# Redesigning an antibody Fv against an Amycolatopsis RidA family protein

The starting design was a 222-residue antibody Fv directed at a RidA family protein from Amycolatopsis. Nothing was measured in a lab: every structure and outcome below came from a computer prediction.

Target sequence: MTAFLTDDPAAADRFGLSGAAIAGGYVFAGGMALDMDTFGRLPGTDTVAAETRVVLDQIRDVVEGASGAPSGVLKATCYVSAAEHIPEMLAAFDEYFAGGPLPIRSVAVVGIAGACRVEIDVIATAGAN

Starting design: VH: QVQLQQSGADLVRPGASVKLSCTASGFYSTNYYLHWVKQRPEQGLEWIGRILLLKGKTKYAPKFQDKATLTADTSSNTAYLQLSSLTSEDTAVYYCGRIMYNPSWGQGTTLTVSS VL: DIVMTQSQKLMSTSVGDRVSITCKASQIVKDYLAWYQQKPGQSPKPLIYLAAFRRTGVPDRFTGSGSGTDFTLTINNVQSDDLADYFCLQYFSTPYTFGAGTKLELK

Co-folded model of the target and the binder:
């Protein structure tokens, strides 16, 4: 069964996107530290490392909220706005997943909205009923 | 997993104000909405409004616009519902919760307004 | 405001029956429809969200269906533990609104 989830249905309808999707025992979600009111970065994102943690915390909340259970990130696609951000983003990422299974990971350099330097998409396991 | 702990029952006099609290655990960010709902015996459930914890951004049902004030403290993951100029119509159980995704609700706070 | 109508206030049933509780929205709410169960003295318990998706831990004898304006909660093989009030909620457009409820009781 497939579901498309959002924290704000009216905004999702207006902007043509969802916060998460659930299908086939998986959760699909993404995150970025974007302030939707100002199109700047959210508080607590002065460094690339801090921005990475904010993004991963958002993803964890969305994945666990969507699945109703602890998350198991399987794959992370990481986007950075410049190649110089890669080492700092990866260090924060590695610390975040330390001690547990390591997700499949890829990194690309692309333009990112709203002065954000990091955007991450994930595929995660859905929780048991 | 998300858990929502609400403040205890309160008995107050007409005309006073009260501030009810809802503390969330199991969230890793503050970029989420918490919602407030009123339930009276025989009257059913009414959505009061919502607050985005990160920025304190609110939206209210029109009937509660002049009755309720929602605030938040991001450092403690706590949302507050303040009710003003209390009357007997404010006697109810108040719930906080997450309506979106896989829903979660607090245990409720009983407010009694009595002379 | 979107009015949510549960036309049956009270439904009588027997253990083992199949019952269907309906909810009609005054405007299209797409799939943003939830069902809640409430027993006396307890908080509302989420059952169904997005019209048809069961909340974690809800038995599969509870089934949600419908889209747009007309929604149904079906309880197959009713158990005594299922005797409660049932409410729908639209969460498509603010203010979010609940139905008035349907009480399910033993015949």
């Amino acid at each position: 069964m497939t579901a498309f989830l959002t924290d704000d249905p009216a905004a999702a309808d207006r902007f043509g996107l969802s916060g998460a999707a659930i299908a086939g025992g998986y959760v699909f979600a993404g995150g970025m530290a974007l302030d939707m009111d100002t199109f700047g970065r959210l508080p607590g994102t002065d460094t690339v490392a801090a921005e990475t943690r904010v993004v991963l915390d958002q993803i964890r909340d969305v994945v666990e909220g969507a699945s109703g259970a602890p998350s198991g990130v399987l794959k992370a696609t990481c986007y950075v706005s410049a190649a110089e951000h890669i080492p700092e983003m990866l260090a924060a990422f590695d610390e975040y997943f330390a001690g547990g299974p390591l997700p499949i990971r890829s990194v690309a350099v692309v333009g990112i909205a709203g002065a954000c330097r990091v955007e991450i998409d994930v595929i995660a396991t859905a929780g048991a009923n | 997993q998300v858990q929502l702990q609400q403040s205890g029952a309160d008995l107050v006099r007409p005309g006073a104000s009260v501030k009810l609290s809802c503390t969330a655990s199991g969230f890793y960010s503050t970029n989420y909405y918490l919602h407030w709902v009123k339930q009276r015996p025989e009257q059913g459930l009414e959505w009061i409004g919502r607050i985005l914890l990160l920025k304190g951004k609110t939206k209210y049902a029109p009937k509660f616009q002049d009755k309720a004030t929602l605030t938040a403290d991001t450092s403690s993951n706590t949302a507050y519902l303040q009710l003003s100029s209390l009357t007997s119509e404010d006697t109810a159980v108040y719930y906080c919760g997450r309506i979106m995704y896989n829903p979660s609700w607090g245990q409720g706070t009983t407010l009694t307004v009595s002379s | 405001d979107i009015v949510m109508t549960q036309s049956q206030k009270l439904m009588s049933t027997s253990v083992g029956d199949r019952v269907s509780i309906t909810c009609k929205a005054s405007q299209i709410v797409k799939d943003y429809l939830a069902w809640y169960q409430q027993k006396p003295g307890q908080s509302p318990k989420p059952l169904i969200y997005l019209a048809a998706f069961r909340r974690t831990g809800v038995p599969d004898r509870f089934t949600g269906s419908g889209s747009g304006t007309d929604f149904t909660l079906t309880i197959n093989n009713v158990q005594s533990d299922d005797l409660a009030d049932y409410f729908c909620l639209q969460y498509f457009s603010t203010p979010y609104t609940f139905g008035a409820g349907t009480k399910l009781e033993l015949k």

Numbering is sequential along each chain rather than following an antibody scheme. Binder residues are labelled heavy-chain or light-chain, and all others belong to the target.

The Fv sat across the target's N-terminal stretch and a neighboring helix. CDR-H1 lay along that helix at Asp57, Arg60 and Asp61, while CDR-H2 formed salt bridges to Asp8, Asp35 and Asp37. CDR-H3 reached between Leu5 and the end of the helix, and the light chain covered Met1 to Asp13. Each trial was built from and compared with the best design so far, called the reference.

## Trial 1

Replacing heavy-chain arginine 50 with lysine and heavy-chain tyrosine 101 with leucine likely disfavored complex formation. In CDR-H2, the salt bridge to target Asp8 faded to a marginal contact. In CDR-H3, leucine kept Leu5, Thr6 and Asp7 but no longer reached Val62, Gly65 or Ala66. Both replacements shortened a side chain, and either could have been responsible.

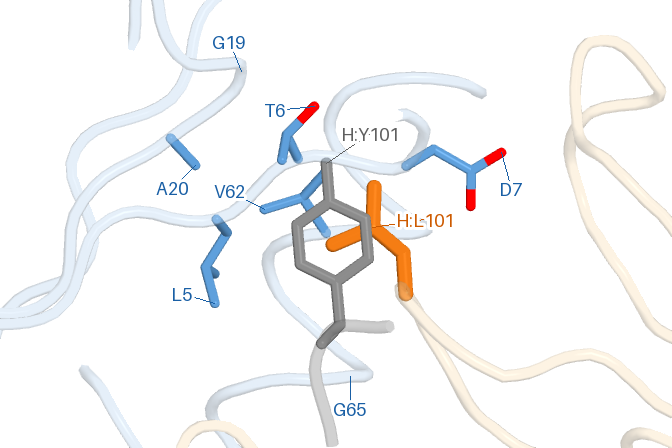
Heavy-chain tyrosine 101 (old side chain, gray) to leucine (new, orange), with target residues including Leu5, Asp7 and Val62 in blue. Each close-up shows one of several predicted models, with close polar atoms joined by dashes; the text counts only contacts that most of the models share.

## Trial 2

When it came to heavy-chain arginine 98 to serine, predicted binding got far worse. This CDR-H3 arginine had formed a salt bridge with target Asp7, and without it the complex could not be placed reliably. Its charge probably suited the acidic surface, though it may also have supported the loop's shape.

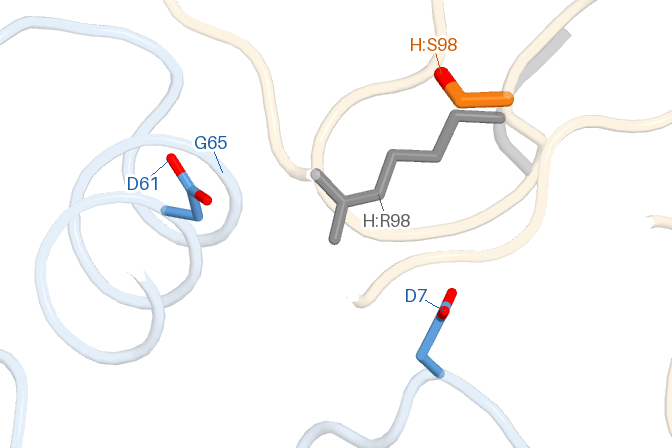
Heavy-chain arginine 98 to serine, with target Asp7, Asp61 and Gly65.

## Trial 3

After light-chain phenylalanine 92 to leucine, the predicted affinity was higher. Both side chains only grazed target Pro9 and Ala10 from CDR-L3, so the contacts did not explain the gain. This variant became the reference.

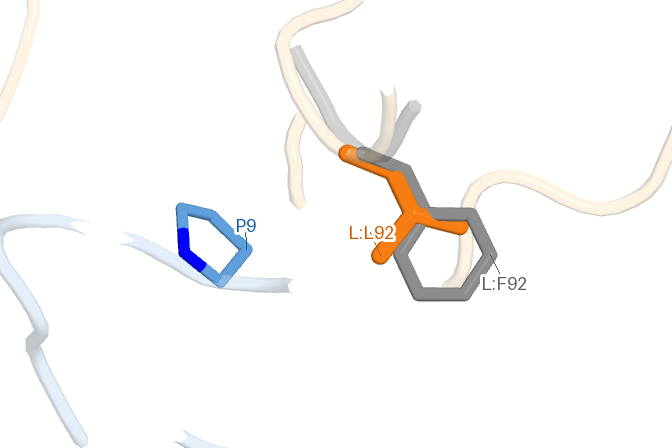
Light-chain phenylalanine 92 to leucine, with target Pro9.

## Trial 4

The variant with heavy-chain phenylalanine 27 to lysine and light-chain leucine 92 to tyrosine was predicted to be neither stronger nor weaker than the reference. The tyrosine gained a hydrogen bond to target Asp13. In CDR-H1, the lysine traded contact with Asp61 for a spot beside the like-charged Arg60, and heavy-chain Tyr28 lost its hold on Asp57 and Arg60. Gains and losses may have cancelled, and neither replacement was kept.

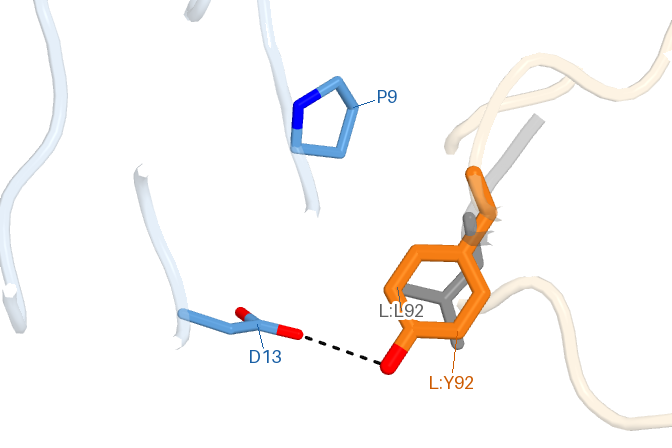
Light-chain leucine 92 to tyrosine, with target Pro9 and Asp13.

## Trial 5

Under light-chain tyrosine 32 to valine and light-chain phenylalanine 53 to tryptophan, predicted affinity went down sharply. The CDR-L1 tyrosine had rested against target Thr6 and Pro9, whereas valine reached only Pro9. In CDR-L2, tryptophan kept Met1, Ala3 and Ile22 and added Thr2. That made the lost tyrosine ring the more obvious suspect, although it was not tested alone.

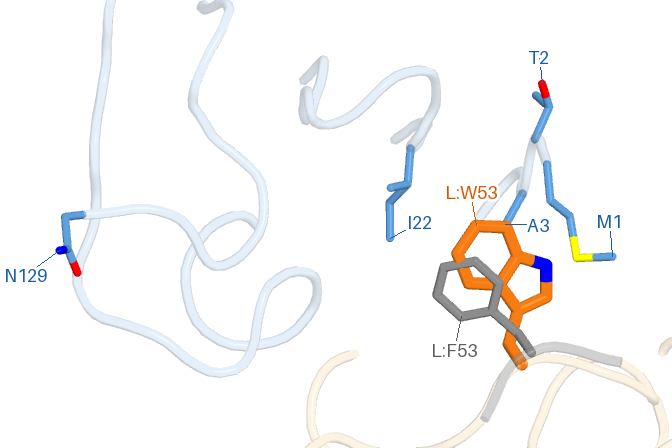
Light-chain phenylalanine 53 to tryptophan, with target Met1, Thr2, Ala3, Ile22 and Asn129.

## Trial 6

Heavy-chain glycine 26 to lysine, together with light-chain arginine 55 to serine, likely disfavored complex formation. The glycine had skimmed target Asp61, but neither new side chain engaged the target, nor had the arginine. The effect may have been indirect, since heavy-chain Ser29 lost a hydrogen bond to Asp61 and heavy-chain Asn102 lost its backbone hydrogen bond to Gly65.

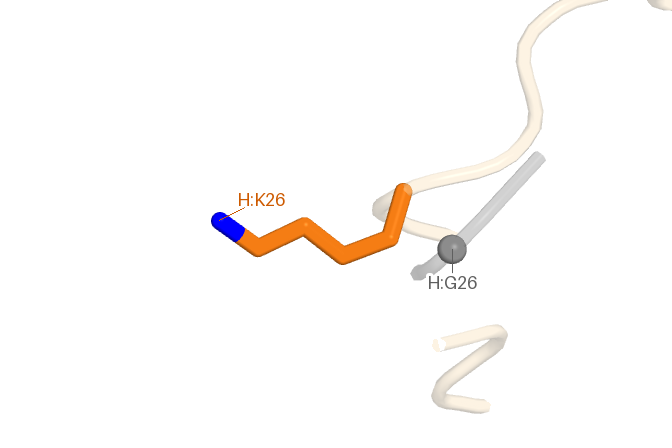
Heavy-chain glycine 26 to lysine, with no target residue near enough to show.

## Trial 7

As for light-chain tyrosine 32 to leucine plus light-chain tyrosine 91 to leucine, modelled binding got much worse. Like valine before it, leucine at position 32 kept target Pro9 but lost Thr6. Position 91, in CDR-L3, only brushed Pro9 either way. The repeat suggested that a branched aliphatic side chain could not cover the same surface as the ring at position 32.

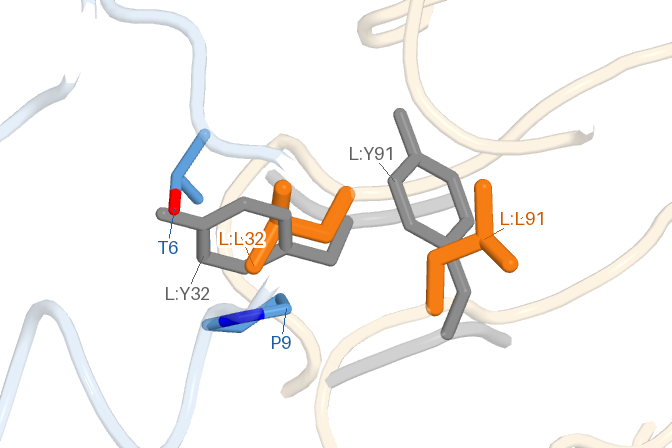
Light-chain tyrosines 32 and 91 to leucine, with target Thr6 and Pro9.

## Trial 8

After heavy-chain tyrosine 28 to aspartate, light-chain tyrosine 49 to tryptophan and light-chain arginine 54 to histidine, the expected affinity was far lower. The aspartate formed a salt bridge with target Arg60 but sat close to the like-charged Asp57, and CDR-H1 lost hydrogen bonds to Asp61. The framework tryptophan touched Leu5 in place of a hydrogen bond to the Ala66 backbone, and the histidine lost a faint contact with Asn129. Charge repulsion was plausible, but the effects could not be separated.

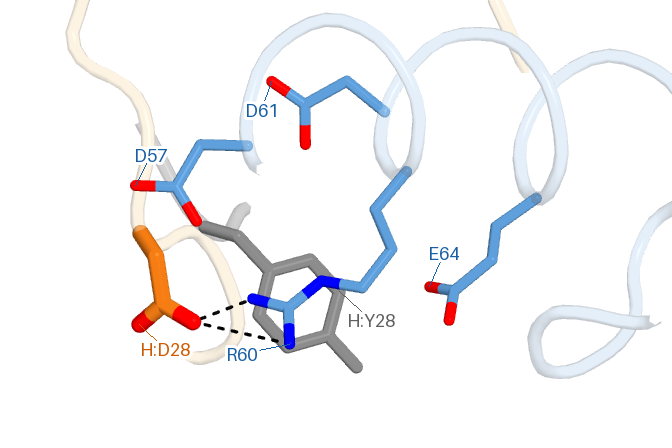
Heavy-chain tyrosine 28 to aspartate, with target Asp57, Arg60, Asp61 and Glu64.

## Trial 9

The variant carrying heavy-chain lysine 55 to glycine, heavy-chain asparagine 102 to glutamate and light-chain arginine 55 to tyrosine was predicted to be a much weaker binder. Glycine gave up the CDR-H2 salt bridges to target Asp35 and Asp37. Glutamate still touched Gly65 but lost the backbone hydrogen bond to it and the contact with Gly68. The light-chain position stayed clear of the target. Together the replacements made the binder more negative against an acidic surface, which may have contributed.

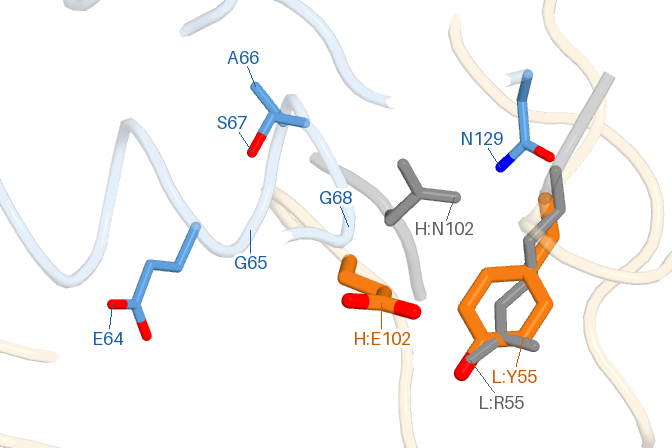
Heavy-chain asparagine 102 to glutamate and light-chain arginine 55 to tyrosine, with target Glu64 through Gly68 and Asn129.

## Trial 10

Under heavy-chain methionine 100 to glutamine, computed affinity held steady. The CDR-H3 methionine had lain against target Asp7 and Pro9. Glutamine, similar in length but polar, touched Thr6 and Asp7 and hydrogen-bonded to the Asp7 backbone. It looked like an even trade, and methionine stayed.

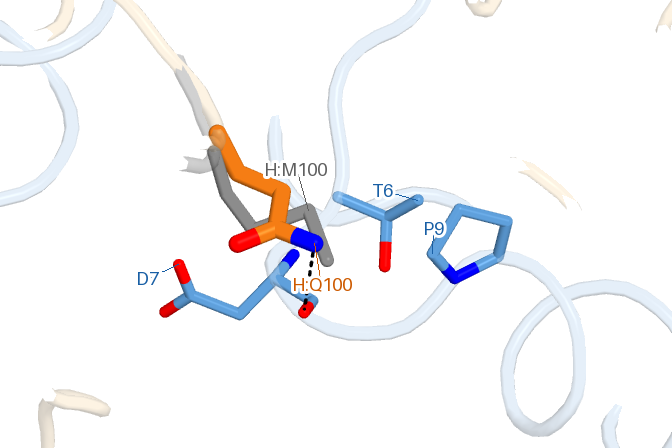
Heavy-chain methionine 100 to glutamine, with target Thr6, Asp7 and Pro9.

## Trial 11

Heavy-chain tyrosine 33 to glutamine likely disfavored complex formation. The CDR-H1 ring had leaned on target Asp7, and glutamine offered a hydrogen bond to that residue's backbone instead. Heavy-chain Tyr28 also slipped away from Asp57 and Arg60. The new hydrogen bond apparently did not make up for the ring's broad contact.

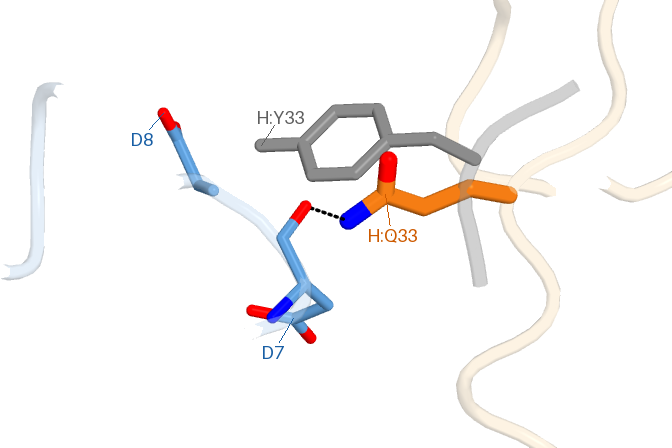
Heavy-chain tyrosine 33 to glutamine, with target Asp7 and Asp8.

## Trial 12

When it came to heavy-chain asparagine 102 to lysine with light-chain tyrosine 91 to histidine, predicted binding got better. The CDR-H3 lysine exchanged the contacts at target Gly65 and Gly68 for salt bridges to Asp61 and Glu64. Histidine, like tyrosine, only grazed Pro9. A positive charge facing the acidic helix was the likelier explanation and fitted the glutamate result in trial 9, though neither trial isolated it. Both replacements entered the reference.

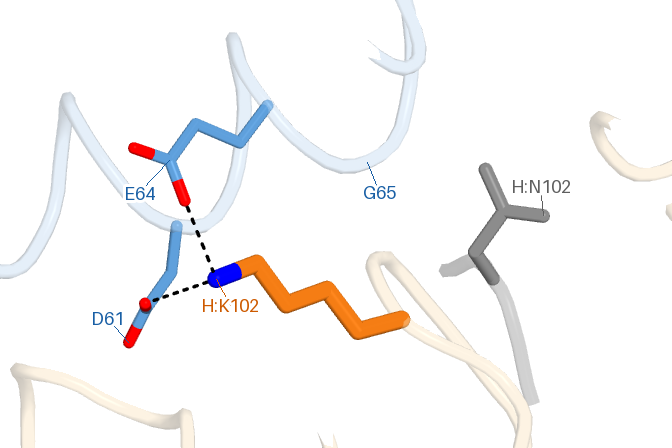
Heavy-chain asparagine 102 to lysine, with target Asp61, Glu64 and Gly65 and the old binder overlaid on the new pose.

## Trial 13

After heavy-chain phenylalanine 27 to aspartate and light-chain tyrosine 96 to serine, the modelled affinity was much lower. The phenylalanine had only brushed target Asp61, while aspartate touched Arg60 and came near the like-charged Glu64. Serine lost a faint CDR-L3 contact with Pro9. Heavy-chain Tyr28 again left Asp57 and Arg60, but that had been tolerated in trial 4. Repulsion from Glu64 or lost support for the loops seemed more plausible.

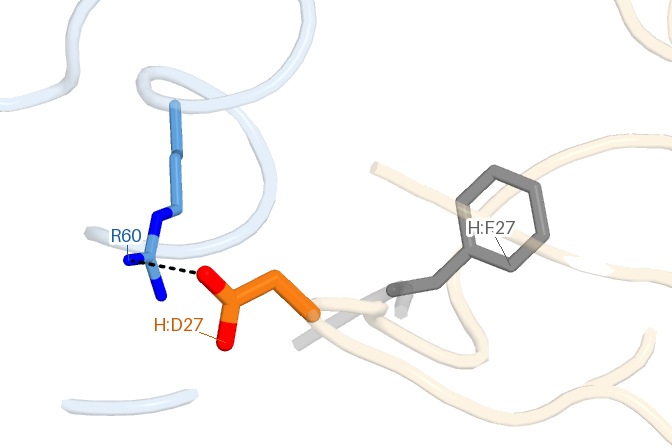
Heavy-chain phenylalanine 27 to aspartate, with target Arg60 and the old binder overlaid on the new pose.

## Trial 14

The light-chain lysine 30 to arginine variant was predicted to bind about as strongly as the reference. Both side chains formed a salt bridge from CDR-L1 to target Asp13, so either positive group seemed to serve. Lysine stayed.

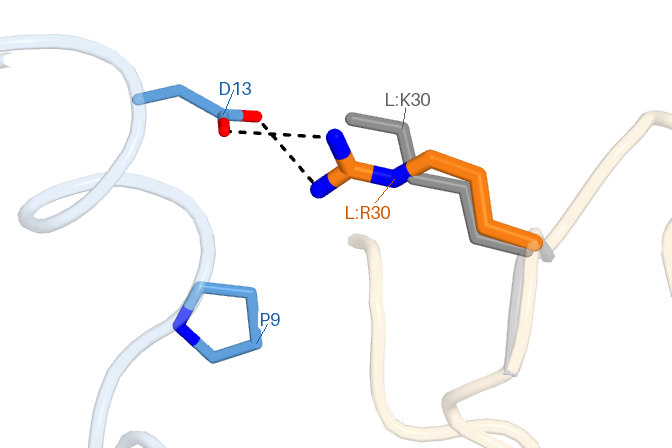
Light-chain lysine 30 to arginine, with target Pro9 and Asp13.

## Trial 15

Under heavy-chain tyrosine 28 to alanine, leucine 54 to valine and lysine 55 to threonine, predicted affinity went up. Alanine gave up target Arg60 but kept the Asp57 contact and the backbone hydrogen bond to Asp61. In CDR-H2, valine kept Pro43 and lost Leu42, while threonine dropped the salt bridges to Asp35 and Asp37. Meanwhile heavy-chain Asn31 gained contact with Leu42 and a hydrogen bond to Gln58.

The smaller side chains may have let the loops settle differently, though none could be credited alone. The result also cast doubt on those salt bridges as the cause of the drop in trial 9. All three replacements entered the reference.

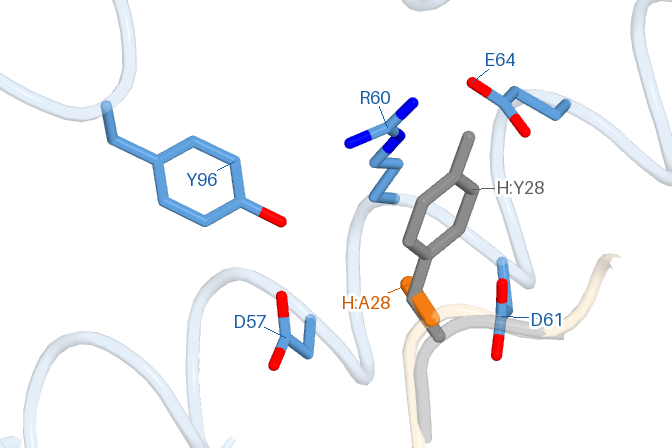
Heavy-chain tyrosine 28 to alanine, with target Asp57, Arg60, Asp61, Glu64 and Tyr96.

## Trial 16

Heavy-chain tyrosine 33 to histidine, heavy-chain tyrosine 101 to arginine and light-chain tyrosine 32 to glutamine likely disfavored complex formation by a wide margin. Histidine stayed against target Asp7 and Asp8, with a hydrogen bond moving from Asp8 to Asp7. Arginine kept Val62 and gained a salt bridge to Asp61, but abandoned Leu5, Thr6 and Asp7. Glutamine kept Pro9 and lost Thr6. Uncovering the N-terminal stretch probably cost more than the salt bridge returned.

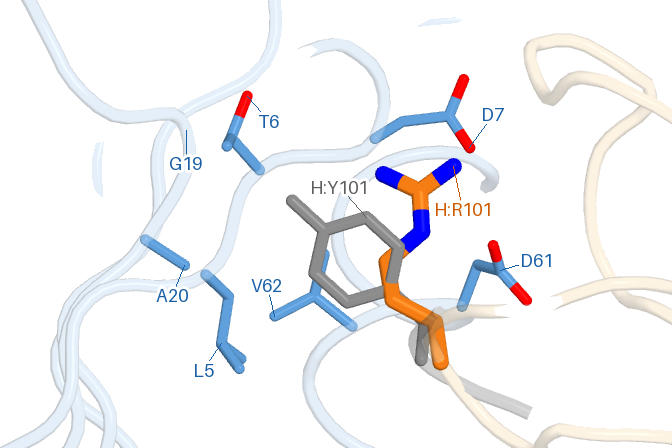
Heavy-chain tyrosine 101 to arginine, with target residues including Leu5, Thr6, Asp7, Asp61 and Val62.

## Trial 17

As for heavy-chain serine 29 to glutamine, expected binding got worse. Glutamine still touched target Asp57 and Gln58 and added a side-chain hydrogen bond to Asp61. However, the backbone hydrogen bonds from heavy-chain positions 28 and 29 to Asp61 disappeared, as did the bond from heavy-chain Asn31 to Gln58. The longer side chain probably disturbed the close fit of CDR-H1 on the helix.

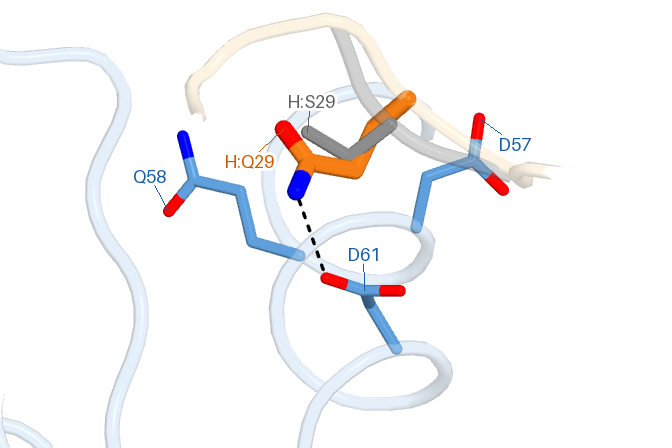
Heavy-chain serine 29 to glutamine, with target Asp57, Gln58 and Asp61.

## The final design and what the target favors

The best design came from trial 15, with a confidently modelled interface and far better predicted binding than the start. It carried heavy-chain Ala28, Val54, Thr55 and Lys102, plus light-chain His91 and Leu92.

Final design: VH: QVQLQQSGADLVRPGASVKLSCTASGFASTNYYLHWVKQRPEQGLEWIGRILLVTGKTKYAPKFQDKATLTADTSSNTAYLQLSSLTSEDTAVYYCGRIMYKPSWGQGTTLTVSS VL: DIVMTQSQKLMSTSVGDRVSITCKASQIVKDYLAWYQQKPGQSPKPLIYLAAFRRTGVPDRFTGSGSGTDFTLTINNVQSDDLADYFCLQHLSTPYTFGAGTKLELK

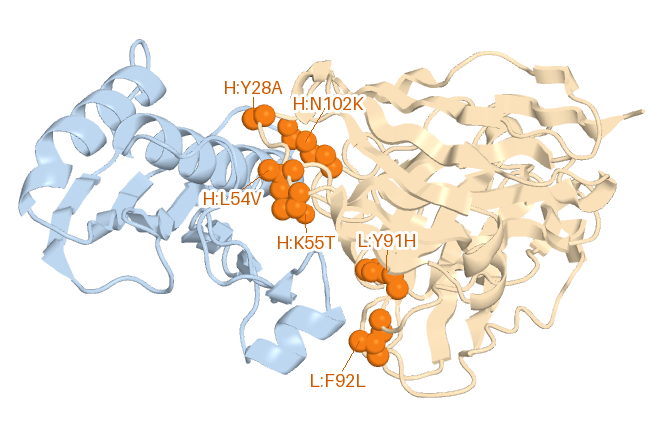
The final complex, with the target in pale blue, the binder in pale orange and side chains that differ from the start as orange spheres.

The predictions favored tyrosines over the target's N-terminal stretch: heavy-chain Tyr101 across Leu5 to Asp7 and Val62, heavy-chain Tyr33 at Asp7 and Asp8, and light-chain Tyr32 on Thr6 and Pro9. Every variant that replaced one fared worse, although only heavy-chain Tyr33 was tested alone. Light-chain Leu50 and Phe53 added hydrophobic cover around Ala3, and leucine was preferred to phenylalanine at light-chain position 92.

They also favored well-placed positive charges, with heavy-chain Lys102 facing Asp61 and Glu64, heavy-chain Arg50 facing Asp8, and lysine or arginine at light-chain position 30 facing Asp13. Heavy-chain Arg98 appeared important even though it had no steady salt bridge in the final model. Heavy-chain Lys57 paired with Asp37 but was never varied.

Along the helix, the best model had small residues at heavy-chain positions 28 and 29, with their backbone bonded to Asp61. The predictions argued against lengthening heavy-chain Ser29, putting acidic side chains near Asp57, Asp61 or Glu64, and giving up a well-seated tyrosine for a new hydrogen bond or salt bridge.